The surface this nanobody covers is a patch of helices and loops on a bacterial PqqD family protein. It is rich in acidic side chains, with a few polar and hydrophobic ones among them. Every structure and outcome here is computed, and none has been checked by experiment.

The target sequence: MKEIVLSDGRKAVIKEGKGRDLFWAFENATTQNEIIKMLVIRLVEIEGKPITEDELEDLPISDTINLLNEVGRLISPLSVQRPSSQ

The starting nanobody: QVQLQESGGGLVQAGGSLRLSCAASGTDISLLRMGWYRQAPGKQREWVAGIRGTGSTKYADFVKGRFTISRDNAKNTVFLQMNSLKPEDTAVYYCNRLRGGGGEGVGPWGKGTQVTVSS

A model of the two together, with the target as the first chain:
């Protein structure tokens, strides 16, 4: 479990996931690029409430990137592998 | 596996009402944008209504005032209450995840439910 503070001061909690959360993300993503986003929706709470798709998309870019990066580290060989520029 | 099952369609006379249901499994609609779409024979599928995770709703211009989208998160189900139905509302109705900005469904698509409005 990891906590981060969003740019507006709210707390975000990133839960430790299990394999079932990863498979849920695979099943709910329509493209490979969506896998991390769906995993964020599965694992992240803001102020004790699960984040919604709209909330994630409406965050300041720096906050969204921070959440995507933190969750992406959980599955880095699969989904956060950067394309050719890494 | 995500599955969407639409129901509640049927044959109704103009001016009548129907309530459509969309039961979801393998996903959590309370956290996603969900919408209703329809497809008449020979036409492209078009967006009808949407509901956000926050509960806020939007409607296509042609259905404002007649249709109401809602959901029951405990049952993982989205509804479309359709009132004052017109023959041009005749279509197969589908629910799906809604991309931001409205309009496009994401998939997978269910079988849909037929709504037929007689004049």
């Amino acid at each position: 479990m990891k906590e981060i503070v969003l740019s507006d001061g709210r707390k975000a909690v990133i839960k430790e996931g299990k394999g079932r959360d990863l498979f849920w993300a695979f099943e709910n993503a329509t493209t490979q690029n969506e896998i991390i986003k769906m995993l964020v929706i599965r694992l992240v709470e803001i102020e004790g409430k699960p984040i919604t798709e709209d909330e994630l998309e409406d965050l300041p870019i720096s906050d969204t990137i921070n959440l995507l990066n933190e969750v992406g580290r959980l599955i880095s060989p699969l989904s956060v592998q950067r394309p050719s520029s890494q | 596996q995500v599955q969407l099952q639409e129901s509640g369609g049927g044959l109704v006379q103009a001016g009548g009402s129907l309530r459509l249901s969309c039961a979801a499994s393998g996903t959590d609609i309370s956290l996603l944008r969900m919408g209703w779409y329809r497809q008449a024979p020979g036409k492209q599928r078009e967006w009808v209504a949407g509901i956000r995770g926050t509960g806020s709703t939007k409607y296509a211009d042609f259905v404002k005032g007649r249709f109401t989208i809602s959901r029951d998160n405990a049952k993982n189900t989205v509804f479309l209450q359709m009132n004052s139905l017109k023959p041009e509302d005749t279509a197969v109705y589908y629910c799906n995840r809604l991309r931001g900005g409205g309009g496009e469904g994401v998939g997978p698509w269910g079988k849909g439910t037929q709504v037929t409005v007689s004049s």

Residues are numbered sequentially along each chain, not by an antibody scheme. At the start, the binder's R33, R52 and R97 form salt bridges with target carboxylates, its L31 rests on target I41, P50 and T52, and its Q1, G26 and T27 hydrogen-bond to target E27 and N28. This is the current lead, and each design mutates the lead of the moment.

Are R33K and R97L positive, negative or null for predicted affinity?

Result: Negative, most likely. In CDR1, the arginine at 33 forms salt bridges with target E53, D54 and E57, while lysine keeps only the one to E57. In CDR3, leucine at 97 gives up the bridges to target E34 and E53 and a hydrogen bond to the N28 backbone. Both changes weaken the charge pairing, so either could be responsible.

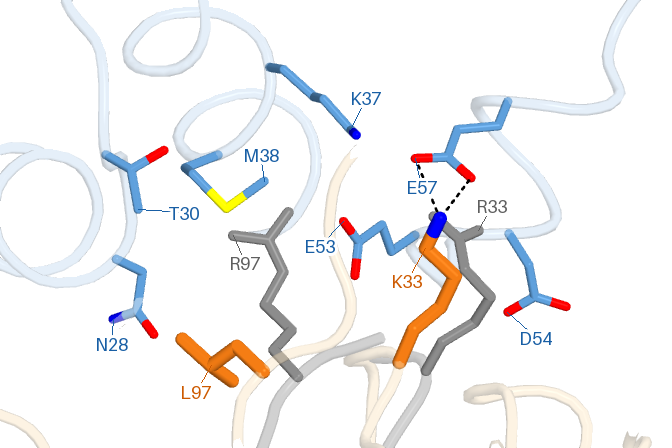
R33K and R97L near target N28, E53, D54 and E57, with old side chains in gray, new ones in orange and target residues in blue. Throughout, dashed lines are the polar contacts of just the one model drawn; only those that persist from model to model count as bonds in the text.

Does the L31P, L32P variant model as a tighter or a looser binder?

Result: Much looser. The lead's L31 makes a backbone hydrogen bond with target E53, and its L32 leans on that same residue. With two prolines, no reliable complex emerges. Proline lacks a backbone NH and restricts loop shape, which may disrupt this stretch of CDR1.

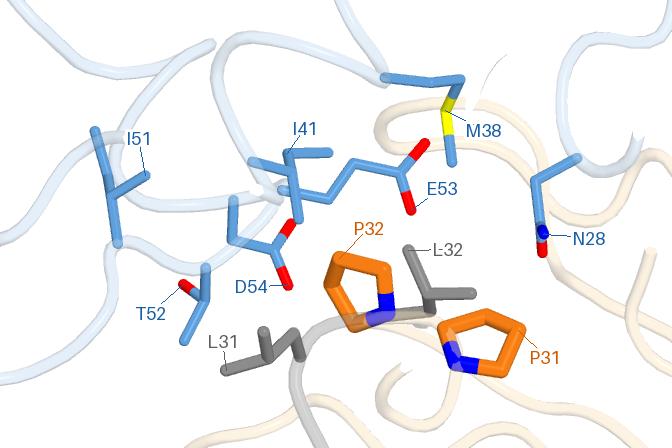
L31P and L32P laid onto the lead's pose, near target I41, T52 and E53.

Is the nanobody predicted to bind worse after L32Y and G107L?

Result: Yes, far worse. The binder's L32 touches target E53, whereas G107 in CDR3 has no steady contact. The variant finds no convincing placement, so the contacts cannot tell us whether the tyrosine or the loss of a flexible glycine is at fault.

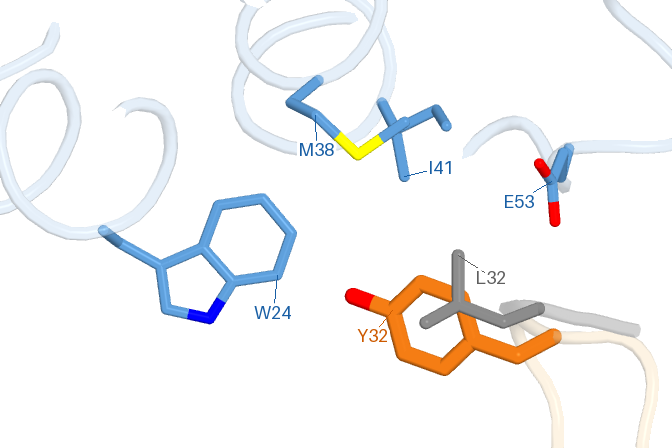
L32Y beside target W24, M38, I41 and E53.

How do G26N and V106T rate for predicted affinity?

Result: Negative, most likely. The backbone of the binder's G26 hydrogen-bonds to target N28, and asparagine loses that bond, merely grazing the surface. Threonine at 106 sits against target T30 just as valine does. That points tentatively to position 26, where glycine may permit a favorable backbone shape.

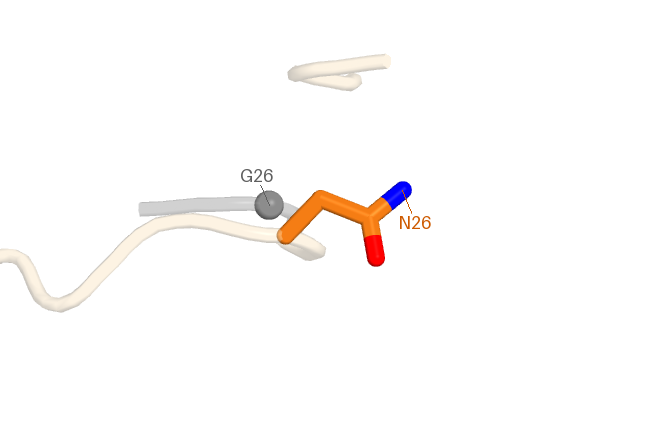
G26N, with no target residue close enough to be drawn.

With R52E and R97F, is modelled binding tighter or looser?

Result: Looser. In CDR2, glutamate at 52 turns a salt bridge with target D54 into a meeting of like charges. Phenylalanine at 97 holds none of the arginine's contacts. The binder's T54 picks up hydrogen bonds to target D54, evidently too little to compensate.

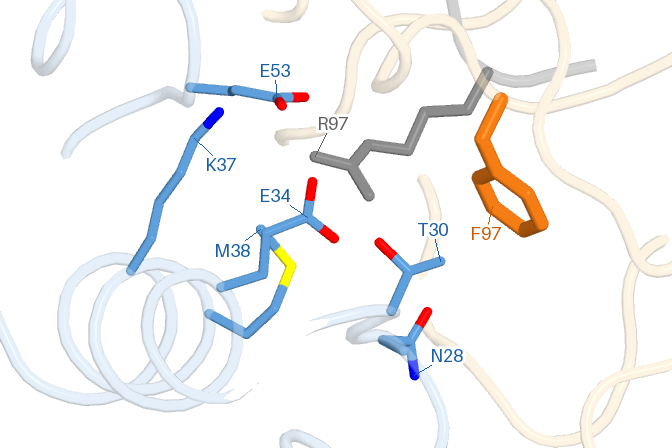
R97F with target N28, E34, M38 and E53.

Do L31Q and L98Y make for a worse binder in the model?

Result: Yes, it binds worse. Glutamine at 31 hydrogen-bonds to the backbone of target I41 and I51 but stops packing against P50 and T52. Tyrosine at 98 loses leucine's faint touch on target E53. Backbone hydrogen bonds from the binder's G26 and R33 also disappear, so the new bonds come at a cost.

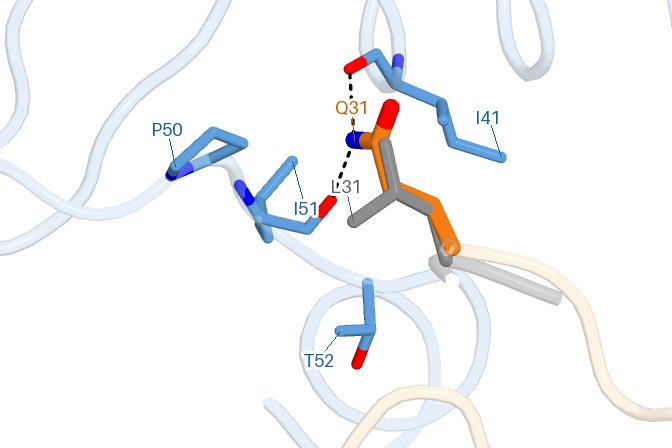
L31Q among target I41, P50, I51 and T52.

What is the expected effect of D28L and R33Y on affinity?

Result: Null, most likely. Tyrosine at 33 gives up the salt bridges but still lies against target E53 and D54, and it hydrogen-bonds to E57. Binder position 28 stays marginal, and the binder's T54 gains bonds to target D54. A neutral polar ring seems tolerable at 33, at least in this combination. The lead is unchanged.

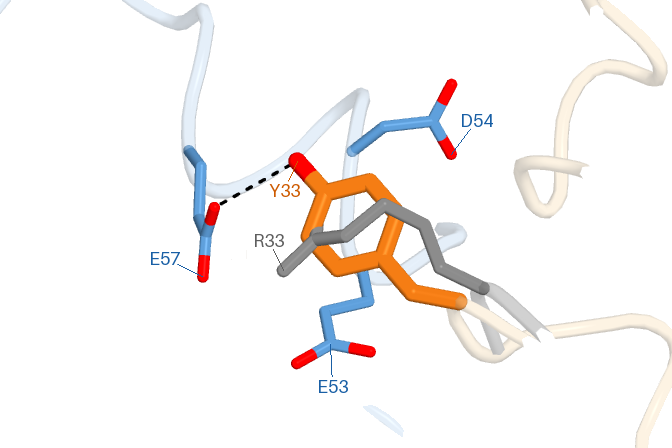
R33Y with target E53, D54 and E57.

Should R97Y and V106Q tighten or loosen predicted binding?

Result: They loosen it. Tyrosine at 97 hydrogen-bonds to target N28 but cannot replace the salt bridges to E34 and E53. Glutamine at 106 trades contact with target T30 for a backbone bond to A29. Once again, a design without R97 also loses the bond from the binder's G26 to target N28.

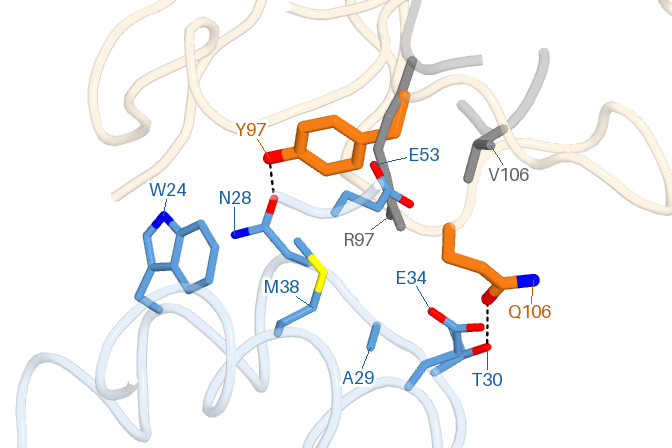
R97Y and V106Q near target N28, A29, T30, E34 and E53.

Is computed binding worse with L32N and R33K?

Result: Yes, by a wide margin. These residues cover target E53 in the lead, with R33 also reaching D54 and E57, and the variant has no dependable pose. The earlier R33K design still docks, which casts suspicion on the small, polar asparagine without isolating it.

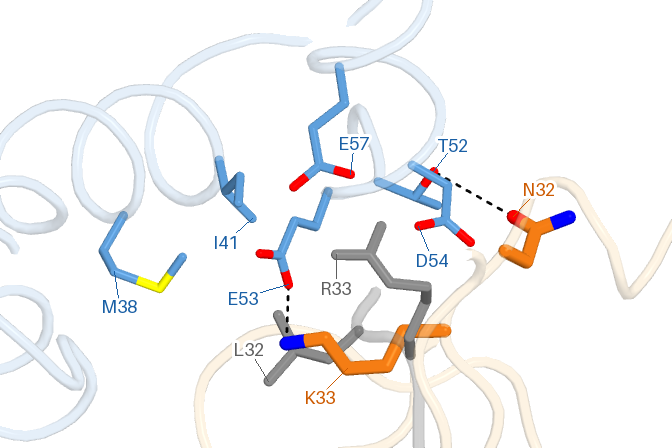
L32N and R33K near target M38, I41, E53, D54 and E57.

Are R33H and L98H positive, negative or null in the prediction?

Result: Negative, most likely. The binder's L98 only brushes target E53, so R33 has more to lose. Histidine is shorter than arginine and mostly uncharged, and may not span the acidic cluster, but the modelled complex is too uncertain to show this.

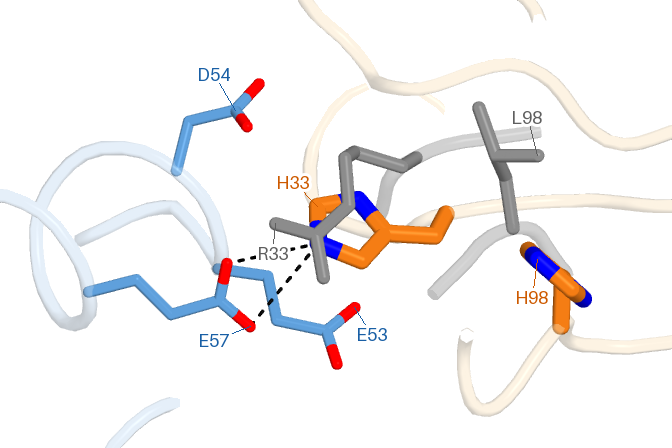
R33H and L98H with target E53, D54 and E57.

Is the T27V, R99S variant expected to be tighter or looser than the lead?

Result: Looser. Valine at 27 has threonine's shape without its hydroxyl, and it swaps a hydrogen bond to target N28 for contact with W24. The neighboring bonds from the binder's Q1 and G26 go too. Serine at 99 loses only a glancing contact with target T30, so the broken polar network is the likelier cause.

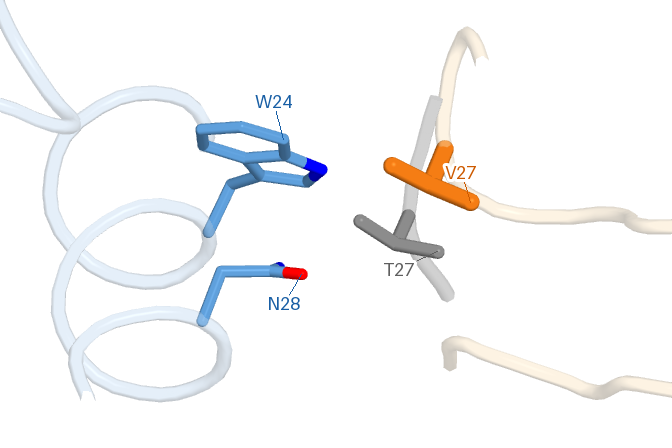
T27V beside target W24 and N28.

Does the model make this a worse binder after R52Q and R97V?

Result: Yes, much worse. Two positive charges go at once, one paired with target D54 and the other with E34 and E53. No credible pose remains, plausibly because this acidic surface has less to attract.

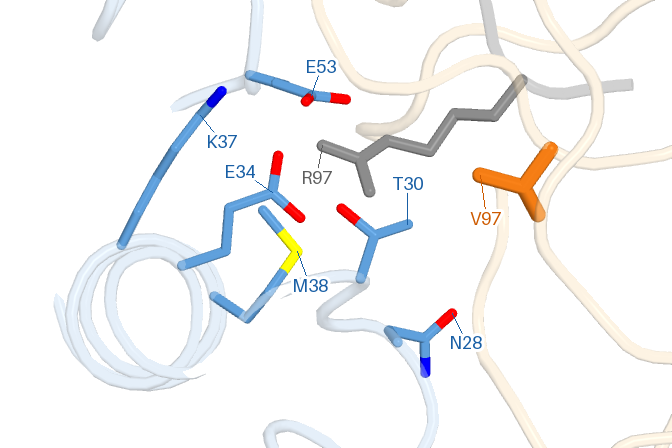
R97V with target N28, E34, M38 and E53.

Which way do G26I and R52H move predicted affinity?

Result: Down, most likely. Histidine at 52 keeps a hydrogen bond to target D54 in place of the salt bridge. Isoleucine at 26 loses the backbone bond to target N28, and the bonds from the binder's Q1 and T27 vanish with it. A new salt bridge between binder D28 and target R42 does not make up the difference.

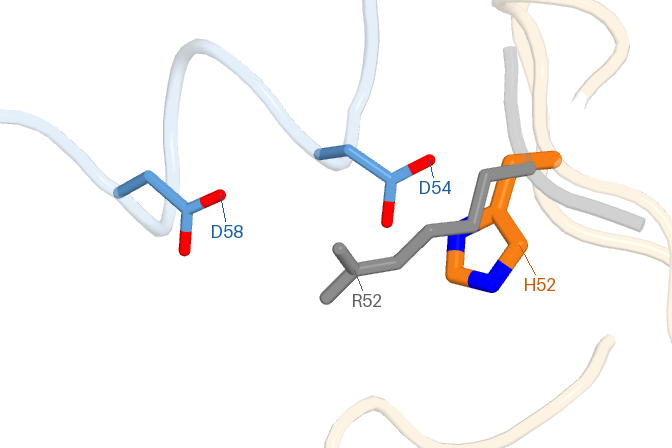
R52H near target D54 and D58.

Tighter or looser in the model: R52K with G53M?

Result: Far looser. Lysine preserves the charge that faces target D54, while methionine adds bulk where the binder's G53 skims target T52 and D54. Crowding or lysine's different geometry could be to blame, but there is no trustworthy pose to settle it.

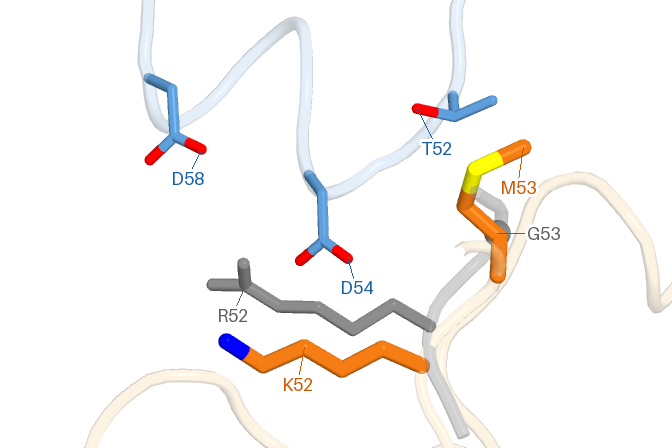
R52K and G53M near target T52, D54 and D58.

Is predicted binding worse after L32F and G100S?

Result: No, it binds better. Phenylalanine at 32 keeps the contact with target E53 and extends to M38, while serine at 100 in CDR3 adds a hydrogen bond to target E57. Either may help, and together they outweigh losses that include the bridge from binder R97 to target E34. The earlier L32Y design differs here by just a hydroxyl, so that group or its partner G107L may explain the contrast. Both mutations enter the current lead.

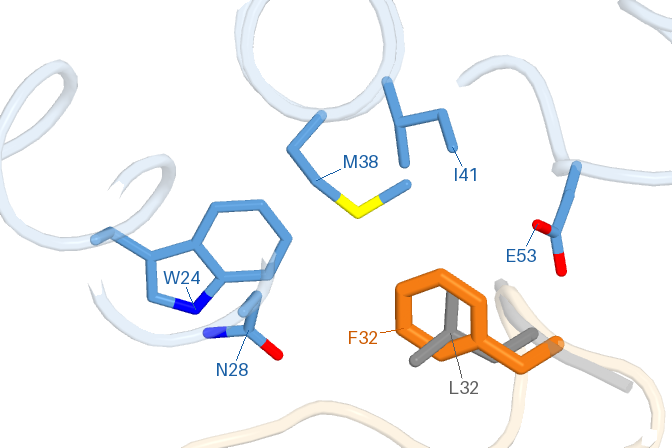
L32F with target W24, M38, I41 and E53.

How do D28I and G53S rate for computed affinity?

Result: Positive, most likely. Serine at 53 hydrogen-bonds to target T52 and D54, where glycine hardly makes contact. Isoleucine at 28 only grazes target R42, though it removes a negative charge near an acidic surface. The bond from binder S100 to target E57 is lost. The serine offers the more visible explanation, and both mutations are carried forward.

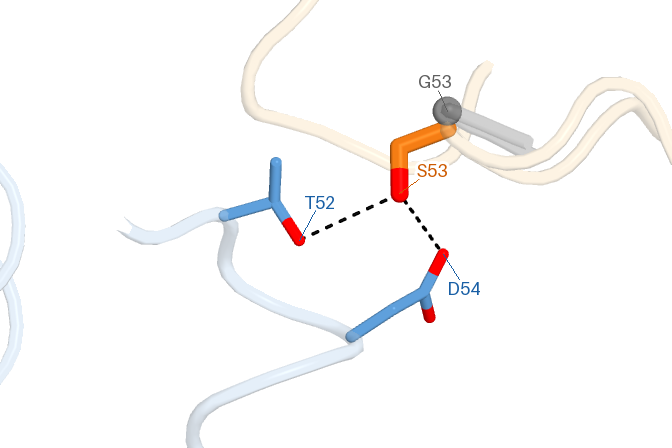
G53S beside target T52 and D54.

Does adding L31R and V106D give a tighter or a looser modelled binder?

Result: Tighter. Arginine at 31 keeps the backbone bond with target E53, lays its long side chain along I41 and P50, and hydrogen-bonds to the I41 backbone. Unlike the earlier glutamine, it combines that bond with P50 packing and a positive charge. Aspartate at 106 hydrogen-bonds to target T30, despite sitting near the like charges of E34 and E53.

The binder's I28 now settles on target W24, while its S53 loses hydrogen bonds and its R97 loses the bridge to target E53. The gain belongs to the pair, and this becomes the current lead.

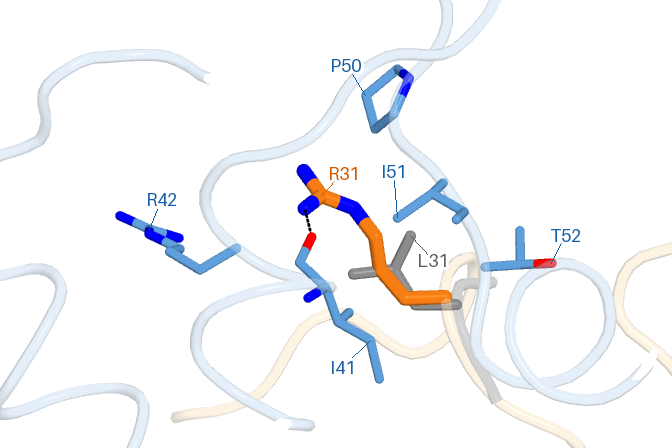
L31R among target I41, R42, P50, I51 and T52.

Is the nanobody a worse binder, by prediction, with S53Y and G107S?

Result: Yes, far worse. Tyrosine at 53 spreads across target T52, D54 and E55, and serine at 107 brushes T30 as glycine does. The hydrogen bond from binder D106 to target T30 disappears. These contacts hardly account for so large a drop, although both designs with a bulky residue at 53 fare badly, as do both that replace G107.

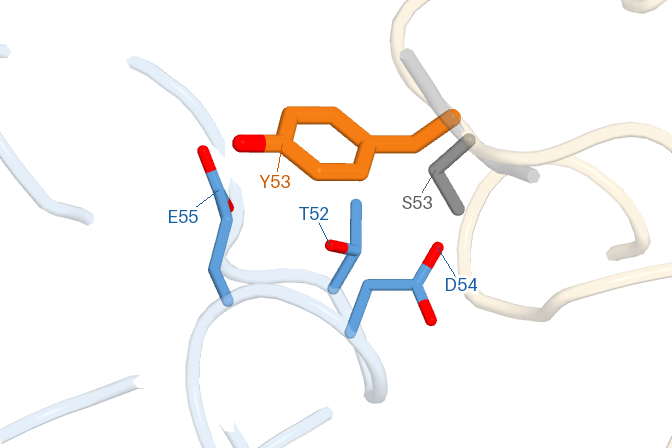
S53Y with target T52, D54 and E55.

The best design overall carries D28I, L31R, L32F, G53S, G100S and V106D. It is predicted to bind far better than the start, with a confidently modelled interface.

Its sequence: QVQLQESGGGLVQAGGSLRLSCAASGTIISRFRMGWYRQAPGKQREWVAGIRSTGSTKYADFVKGRFTISRDNAKNTVFLQMNSLKPEDTAVYYCNRLRSGGGEGDGPWGKGTQVTVSS

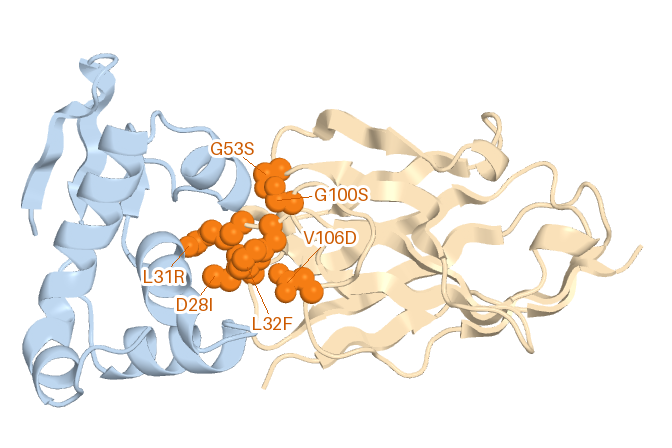
The final complex, with the target in pale blue, the binder in pale orange and side chains that differ from the start as orange spheres.

So what does this target want? The predictions favor a binder whose CDR1 does much of the work. Phenylalanine at 32 ends up against target W24, M38, I41 and E53, with I28 also covering W24. At 31, they favor a long side chain that packs along target I41 and P50 and bonds to the I41 backbone, while the main chain pairs with E53.

Around that core, they favor arginine at binder 33 and 52, facing the target's acidic E53, D54 and E57, though tyrosine appears tolerable at 33. Arginine is preferred at 97 too, even though its salt bridges are gone in the final model and its bond to the target's N28 backbone is what remains. The binder's Q1, G26 and T27 hold a polar network with target E27 and N28, a small serine at 53 fits against target T52, and aspartate at 106 bonds to target T30.

Designs score poorly with prolines at 31 and 32, asparagine or tyrosine at 32, bulk at 53, or replacements for G26, T27, R52, R97 or G107. Because every mutation comes with a partner, these are patterns in the predictions, and no single residue's contribution is established.